User: A tyrosine sits on a helix of succinylglutamate desuccinylase from Methylophaga, in a site that also offers leucines and acidic side chains. How does an 89-residue minibinder meet it?

The target sequence, possibly one domain of the enzyme, is: MLASTCRTLDVYPQTTQINRLVDLTEIYRPEVNLVQWLREPDARFEIDIKSLLSRPALAIRQQVSSNITLMSLGNYLRLPSESLLLFDIQRLISLFADLFDLHEVGLRLEKIGATMCPRFHTDKLACRLVTAYHGVGTQWLDENNIDRCKLGAGAAGLPDSQSGIYQFENQIRTANTSDVLLLKGDSWPESPVAGIVHRSPPACPNQPRLLLTLDFAD

The starting binder is: MIFISIKSFLRLMKLAKEELEEISGEKGIEELTEEEKELLAELAESLKKYIKKEEEYKKNPNNKSNQKELVKAQQKFLDNFFKFLKVIF

In silico complex, binder last:
């Protein structure tokens, strides 16, 4: 049933930027549907990022325990156990699991070099964590810039630049490389707000992205 | 049901330990202003209610009233936590 996706909401959804780990719980505010944790790229990750990007294909998908060890995670990702990138991924798994009281986390690490036509959408889940360790981050629209009637079938097959889902290109928000996003979806229980409207950025074949995604797996 | 358990909240705060120590400045409770003491009392009371509602939820997790009361208690606790952090930060 699509009755509420095109209509004025009782509570206006808001996005928030944070720069402190303690503020990740902002995702629990009922009006918040996106948390952007601002992080600077860490130069100490570069050797492992280059190694991952050099692989002909990278699309790791694994369900992992919330308390996965560096050794086990390193085996899955083929990274040395002393890798600082590996440590950051383990830390994000732990943070995500603690934030949502999870025993298992769905882990995806992907090199993305080509993307079909990107489309703004909402996720049909409660919440997802994404971060780009290399390349352009995830894009979203602030609620006051969205015509939700143009989501899905409402776009009539047109790309986002033509569907009317937004008016101006400068309204598109883009995460910086290394920012961590929490993306609230449509299935968050008892939420007064709709999920965040977001997409992968348009593809650039010569500028691949290295994307980490964490999902609920319990 | 989506919530952060007390145990998981404490683990998350342990990971944020350096940030929490910076905020507090290792300040003793006698060094708090009256406003800070009132917010700390509100935070403690909301934590007590949150603990109680989590215990009630665990006894009958499929009960919708228990689910809603837990979410409400958690929200009150988190609101007080944010207020306290803003005042001392």
């Amino acid at each position: 049933m699509l009755a509420s996706t095109c209509r004025t909401l009782d509570v206006y959804p808001q996005t928030t930027q944070i720069n402190r780990l303690v503020d990740l719980t902002e995702i629990y505010r009922p009006e918040v549907n996106l948390v952007q944790w601002l992080r600077e790229p860490d130069a100490r990750f570069e050797i492992d990022i280059k190694s991952l990007l050099s692989r002909p294909a990278l699309a790791i998908r694994q369900q992992v325990s919330s308390n996965i060890t560096l050794m086990s995670l390193g085996n899955y990702l083929r990274l040395p156990s002393e890798s600082l990138l590996l440590f950051d991924i383990q830390r994000l798994i732990s943070l995500f699991a603690d934030l949502f009281d999870l025993h298992e986390v769905g882990l995806r690490l992907e090199k993305i070099g080509a993307t079909m036509c990107p489309r703004f959408h909402t996720d049909k889940l409660a919440c997802r964590l994404v971060t780009a360790y290399h390349g352009v981050g995830t894009q979203w629209l602030d609620e006051n810039n969205i015509d939700r009637c143009k989501l899905g079938a409402g776009a009539a097959g047109l790309p986002d630049s033509q569907s009317g889902i937004y008016q101006f290109e400068n309204q598109i928000r883009t995460a910086n490389t290394s920012d961590v996003l929490l993306l609230k979806g449509d299935s968050w229980p008892e939420s007064p707000v709709a999920g965040i409207v977001h997409r992968s950025p348009p593809a650039c074949p010569n500028q691949p992205r290295l994307l980490l995604t964490l999902d609920f797996a319990d | 049901m989506i919530f952060i358990s007390i145990k998981s909240f404490l683990r998350l705060m342990k990971l944020a330990k350096e940030e929490l120590e910076e905020i507090s400045g290792e300040k003793g409770i006698e060094e708090l202003t009256e406003e800070e003491k009132e917010l700390l009392a509100e935070l403690a009371e909301s934590l007590k209610k949150y603990i109680k509602k989590e215990e009630e939820y665990k006894k009958n997790p499929n009960n919708k009233s228990n689910q809603k009361e837990l979410v409400k208690a958690q929200q009150k606790f988190l609101d007080n936590f944010f207020k306290f952090l803003k005042v001392i930060f």

Model: That tyrosine is the target's Y28, and the binder surrounds it with I2 and I4 from its opening loop and Q74 and L78 from its third helix. The binder's first helix lies across target L21, V22, L95 and D98. Every structure here, like every gain, loss or tie, is a computed estimate rather than a measurement.

User: What happens with L12F in the binder's first helix?

Model: It ranks lower than the starting design. L12 rests against target L21 and L95, whereas the mutant has no reliable docked position. The larger ring may be hard to accommodate in this version of the binder.

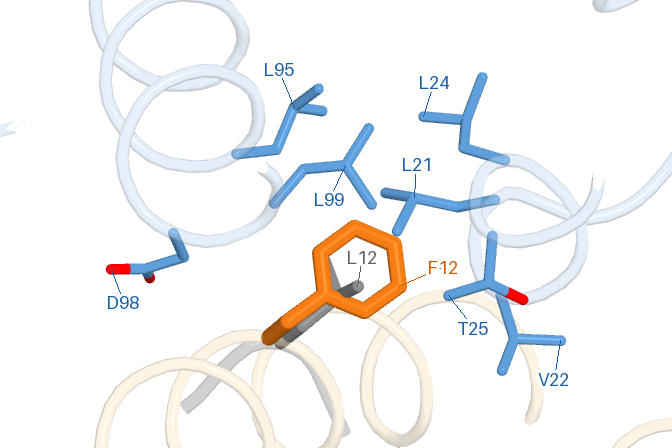
L12F beside target L21, V22 and L95, with the old side chain gray, the new one orange and target residues blue. The close-ups each come from a single predicted structure, whose polar contacts are dashed; the discussion ignores those that don't recur across predictions.

User: And F3M+A16R?

Model: This mutant ranks far worse, and its placement is uncertain. Originally, binder F3 makes a backbone hydrogen bond to target Y28, and A16 fits against target L21 and V22. A long, charged arginine plausibly suits that greasy spot poorly, but the two swaps cannot be judged separately.

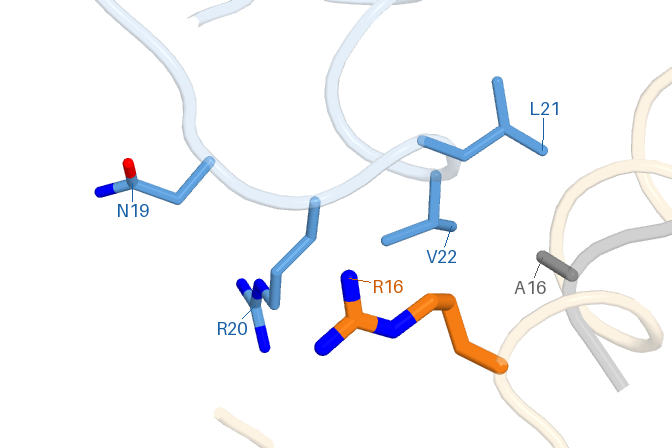
A16R with target R20, L21 and V22.

User: What about F3Y, in the opening loop?

Model: The predicted effect is positive, making this the best design so far. The backbone bond to target Y28 persists, and the added hydroxyl has no evident partner. Elsewhere, binder F9 picks up target T25 and binder I23 picks up R20, while binder F82 leaves T25 and R29. These shifts do not clearly explain the gain.

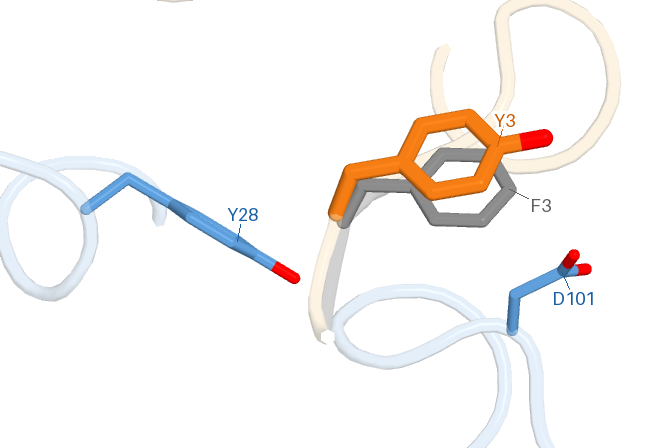
F3Y near target Y28 and D101.

User: Keeping Y3, how does L15R+E19G+I23V fare?

Model: It is predicted to diminish binding. Binder R15 still touches target S94 and L95 and adds a salt bridge to D98, but loses the backbone bond to R91. Glycine gives up binder E19's packing on target R20 and L21 and its hydrogen bonds to the backbone of L21 and V22. The shorter V23 also lets go of R20. Together, these losses probably outweigh the new charge pair.

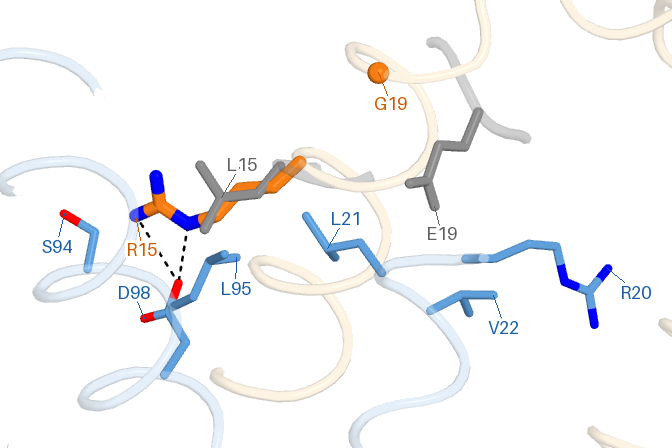
L15R and E19G with target R20, L21, V22, L95 and D98.

User: What does F9K do?

Model: The mutant ranks far lower. Binder F9, in the first helix, leans on target T25, and with lysine the model finds no dependable arrangement. Replacing a hydrophobic ring with a charge may disturb that contact or the binder's own packing.

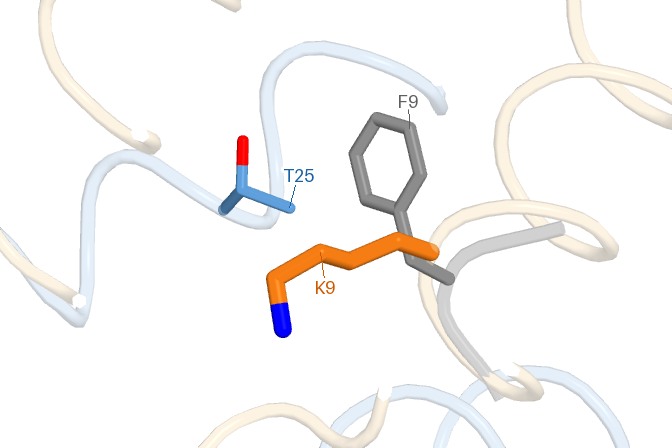
F9K beside target T25.

User: And Y3D+L15Y+E19Q?

Model: The predicted effect is strongly negative. The docking becomes too uncertain to tell what remains of binder Y3's bond to target Y28, L15's packing on target S94 and L95, or E19's bonds to the target backbone. An added acid, a bulkier ring and a lost charge arrive together, so the cause stays open.

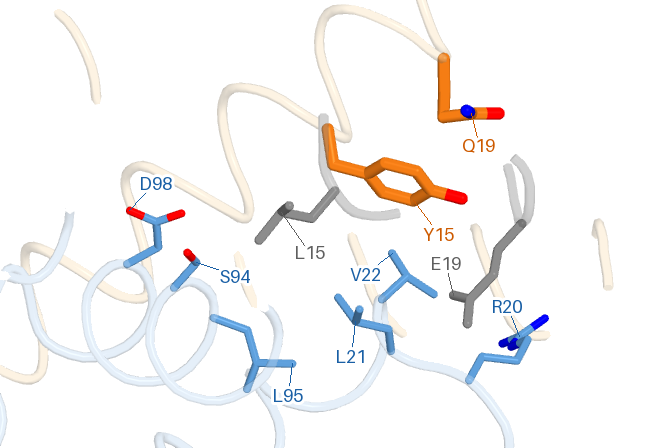
L15Y and E19Q, laid onto the earlier design's pose, with target L21, V22, S94 and L95.

User: How about K14D+F82R+F89L?

Model: It ranks better and becomes the best design so far. In the binder's third helix, F82 simply touches target E26, whereas R82 forms a salt bridge with it and also lies against R29, despite their like charges. At the binder's tail, L89 settles on target R20, which F89 only grazes. Binder position 14 has no lasting target contact either way. Binder Q75 also gains a bond to the backbone of target Y28, while S8 stops packing on D101. The salt bridge is an attractive explanation, though this mutant does not isolate it.

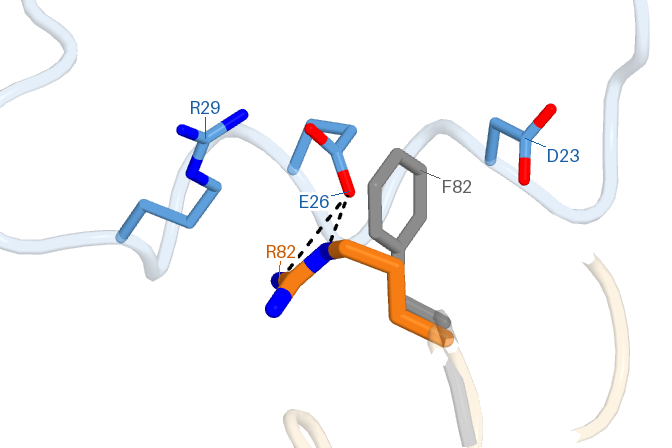
F82R with target D23, E26 and R29.

User: With those three carried forward, what comes of Y3E+S5L?

Model: Predicted binding diminishes sharply, and the binder shifts on the target. E3 lacks the bond Y3 makes to target Y28. Binder S5 only brushes target D101, while L5 lies on Y28 instead. Binder I2 loses target Y28, F100 and W188, as binder M1 moves onto Y28, W188 and P189. That rearranged loop appears to be a poor substitute, whichever swap drives it.

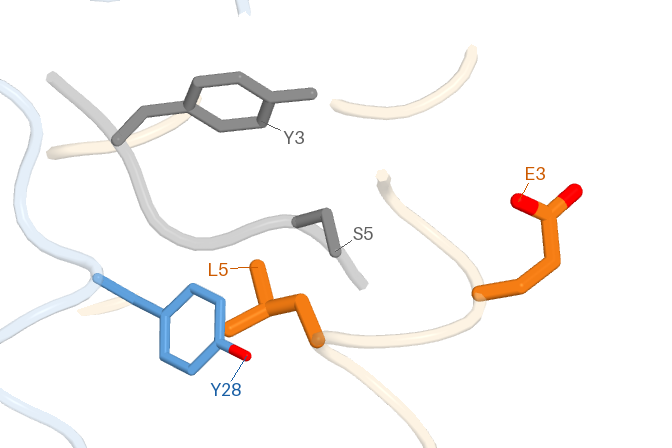
S5L and Y3E near target Y28, with the old binder laid onto the new pose.

User: What is the result of I2A+F81A?

Model: It ranks far worse, with no trustworthy model of the complex. Binder I2 normally nestles among target Y28, F100, W188, P189 and F216, and F81, in the third helix, covers target V22. Alanine probably leaves both hydrophobic spots underfilled, although their shares of the loss are unknown.

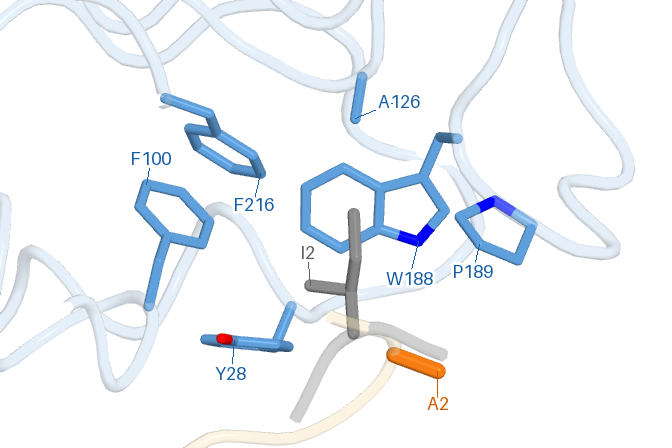
I2A, laid onto the earlier design's pose, among target Y28, F100, W188, P189 and F216.

User: And I4M+L12F?

Model: This pair is predicted to boost binding, and it becomes the best design so far. Binder M4 keeps the isoleucine's contacts with target Y28 and L99. F12 retains target L21 and L95 and extends to V22, L24, T25 and L99, covering more of the hydrophobic surface. Binder S8 packs on target D101 again, while Y3 loses its bond to Y28 and A16 loses L21.

Since L12F alone ranks lower in the starting design, context matters. Flexible methionine may help make room for the ring, but the swaps adopted in between could also contribute.

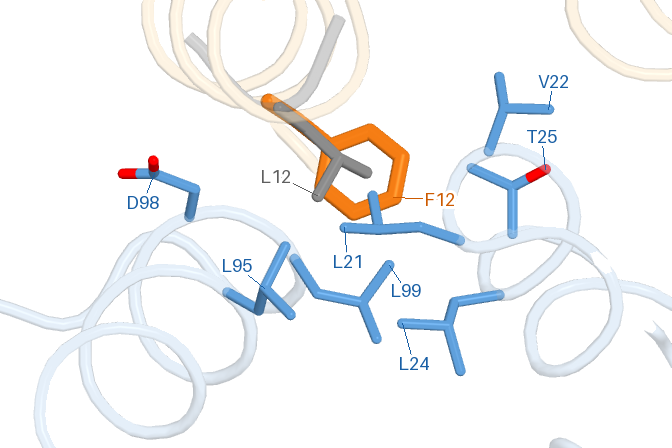
L12F with target L21, V22, L24, T25, L95 and L99.

User: From there, what does M4I+I23E+R82K do?

Model: It ranks far lower. Binder I4 touches the same target residues as M4, and E23 adds a salt bridge to target R20. K82 keeps the bridge to target E26 and hydrogen-bonds to T25, but leaves R29, which pairs with binder D79. Binder Y3 regains its bond to Y28, while S5 loses its bond to target D101 and E19 its bond to the backbone of V22. Those losses, or a poorer fit of isoleucine alongside F12, might be responsible. Extra salt bridges evidently do not guarantee a better rank.

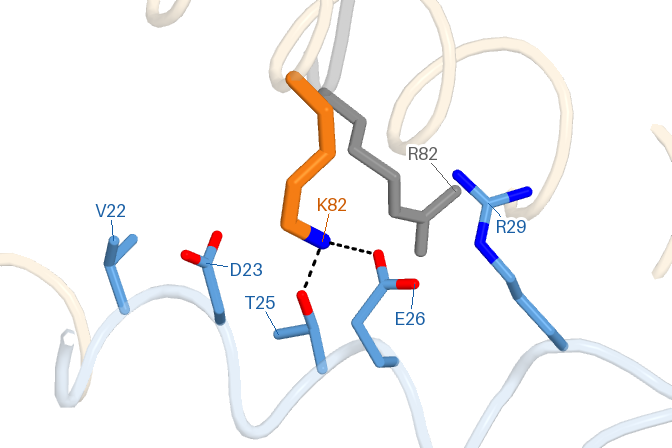
R82K with target T25, E26 and R29.

User: How does L78I fare in the third helix?

Model: The predicted effect is negative. Binder L78 spans target T25 and Y28, but isoleucine keeps only Y28. The two side chains are the same size, so branching closer to the backbone probably costs the reach to T25.

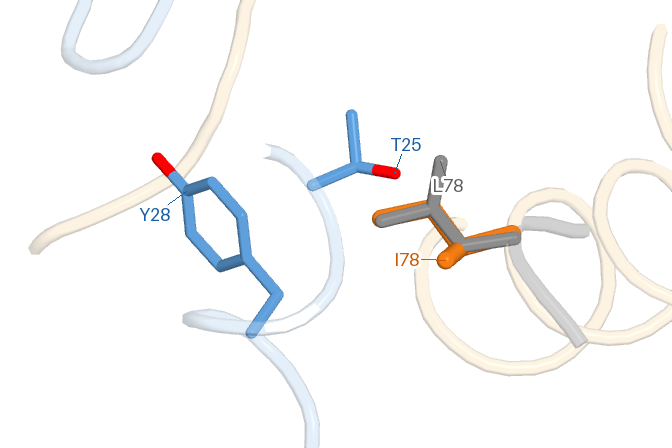
L78I with target T25 and Y28.

User: What about N62K?

Model: It ranks about the same and is not carried forward. This binder loop position makes no persistent contact with the target as asparagine or lysine, consistent with the neutral result.

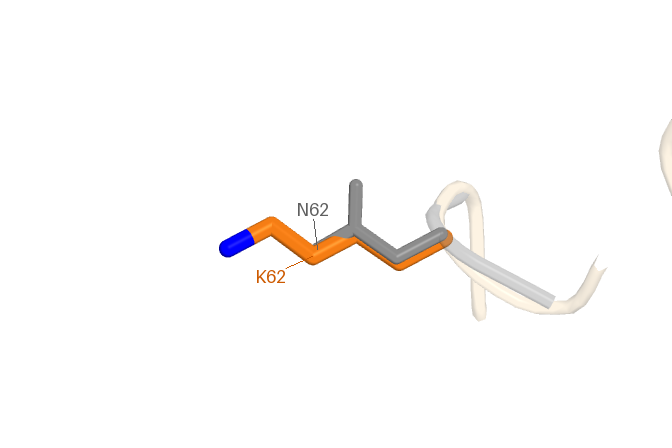
N62K, with no target residue close enough to be drawn.

User: And R82M?

Model: That swap is predicted to diminish binding. Methionine gives up the salt bridge to target E26 and the contact with R29, touching D23 instead. Binder F12 gains target D98, but that does not compensate. As a lone swap, this supports the idea that pairing with E26 is worth arginine's proximity to the positive R29.

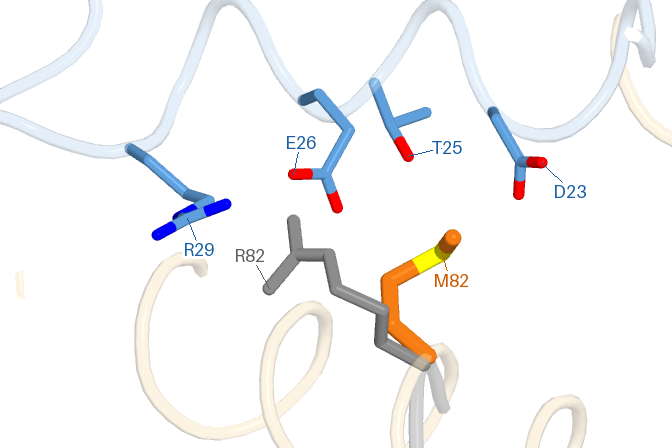
R82M with target D23, E26 and R29.

User: What happens with L78Y?

Model: The mutant ranks far worse. Binder Y78 still touches target T25 and Y28, but binder F12 loses T25. The large ring may crowd the space where the two binder helices meet the target. Taken with L78I, this suggests a position sensitive to both size and shape.

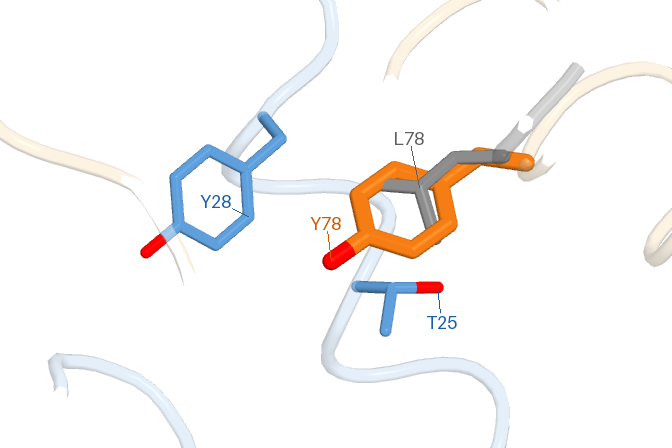
L78Y beside target T25 and Y28.

User: And L89A, at the binder's tail?

Model: It ranks higher and becomes the best design so far. Alanine gives up leucine's contact with target R20, while binder F12 gains target D98. The tail contact appears dispensable, but these changes offer no clear reason for the improvement.

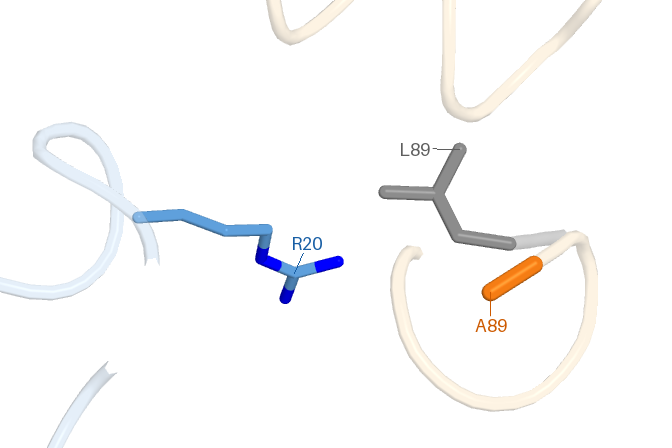
L89A near target R20.

User: Which design comes out best overall?

Model: The one with A89, which ranks far better than the start and has a confidently predicted interface. Relative to the start, it carries F3Y+I4M+L12F+K14D+F82R+F89A.

Its sequence is: MIYMSIKSFLRFMDLAKEELEEISGEKGIEELTEEEKELLAELAESLKKYIKKEEEYKKNPNNKSNQKELVKAQQKFLDNFRKFLKVIA

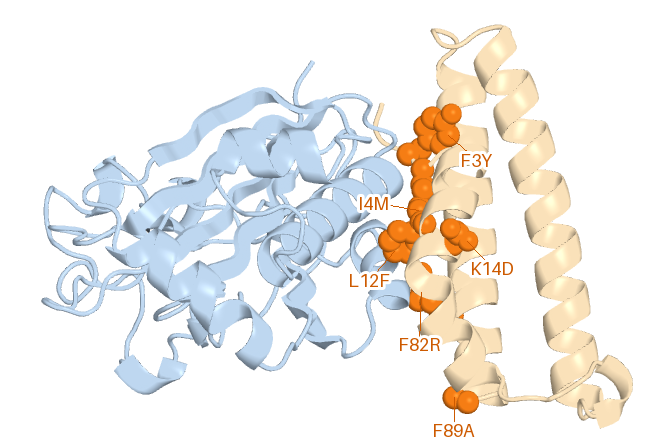
The whole final complex, with the target pale blue, the binder pale orange and side chains that differ from the start as orange spheres.

User: So what does this target want from a binder?

Model: The predictions favor well-fitted hydrophobic side chains with a few polar anchors. Binder I2 occupies the aromatic cluster of target Y28, F100, W188 and F216. Binder M4 and F12 are favored together, covering target Y28 and L99 and the patch around L21, V22 and L95. Leucine at binder position 78 spans target T25 and Y28, and the best design retains small A16 and aromatic F81 against target V22.

Among polar contacts, the predictions favor binder R82 opposite target E26. The best design also keeps binder E19 bonded to the backbone of target L21 and V22, R11 paired with D98, and S5 and S8 bonded to D101. Tyrosine is preferred to phenylalanine at binder position 3, and alanine to leucine at 89.

Single swaps argue against lysine at binder position 9, isoleucine or tyrosine at 78, and methionine at 82. Less certainly, because they come in combinations, the predictions discourage acids at 3, arginine at 16, shrinking I2 and F81, and giving up E19's hydrogen bonds while adding salt bridges elsewhere.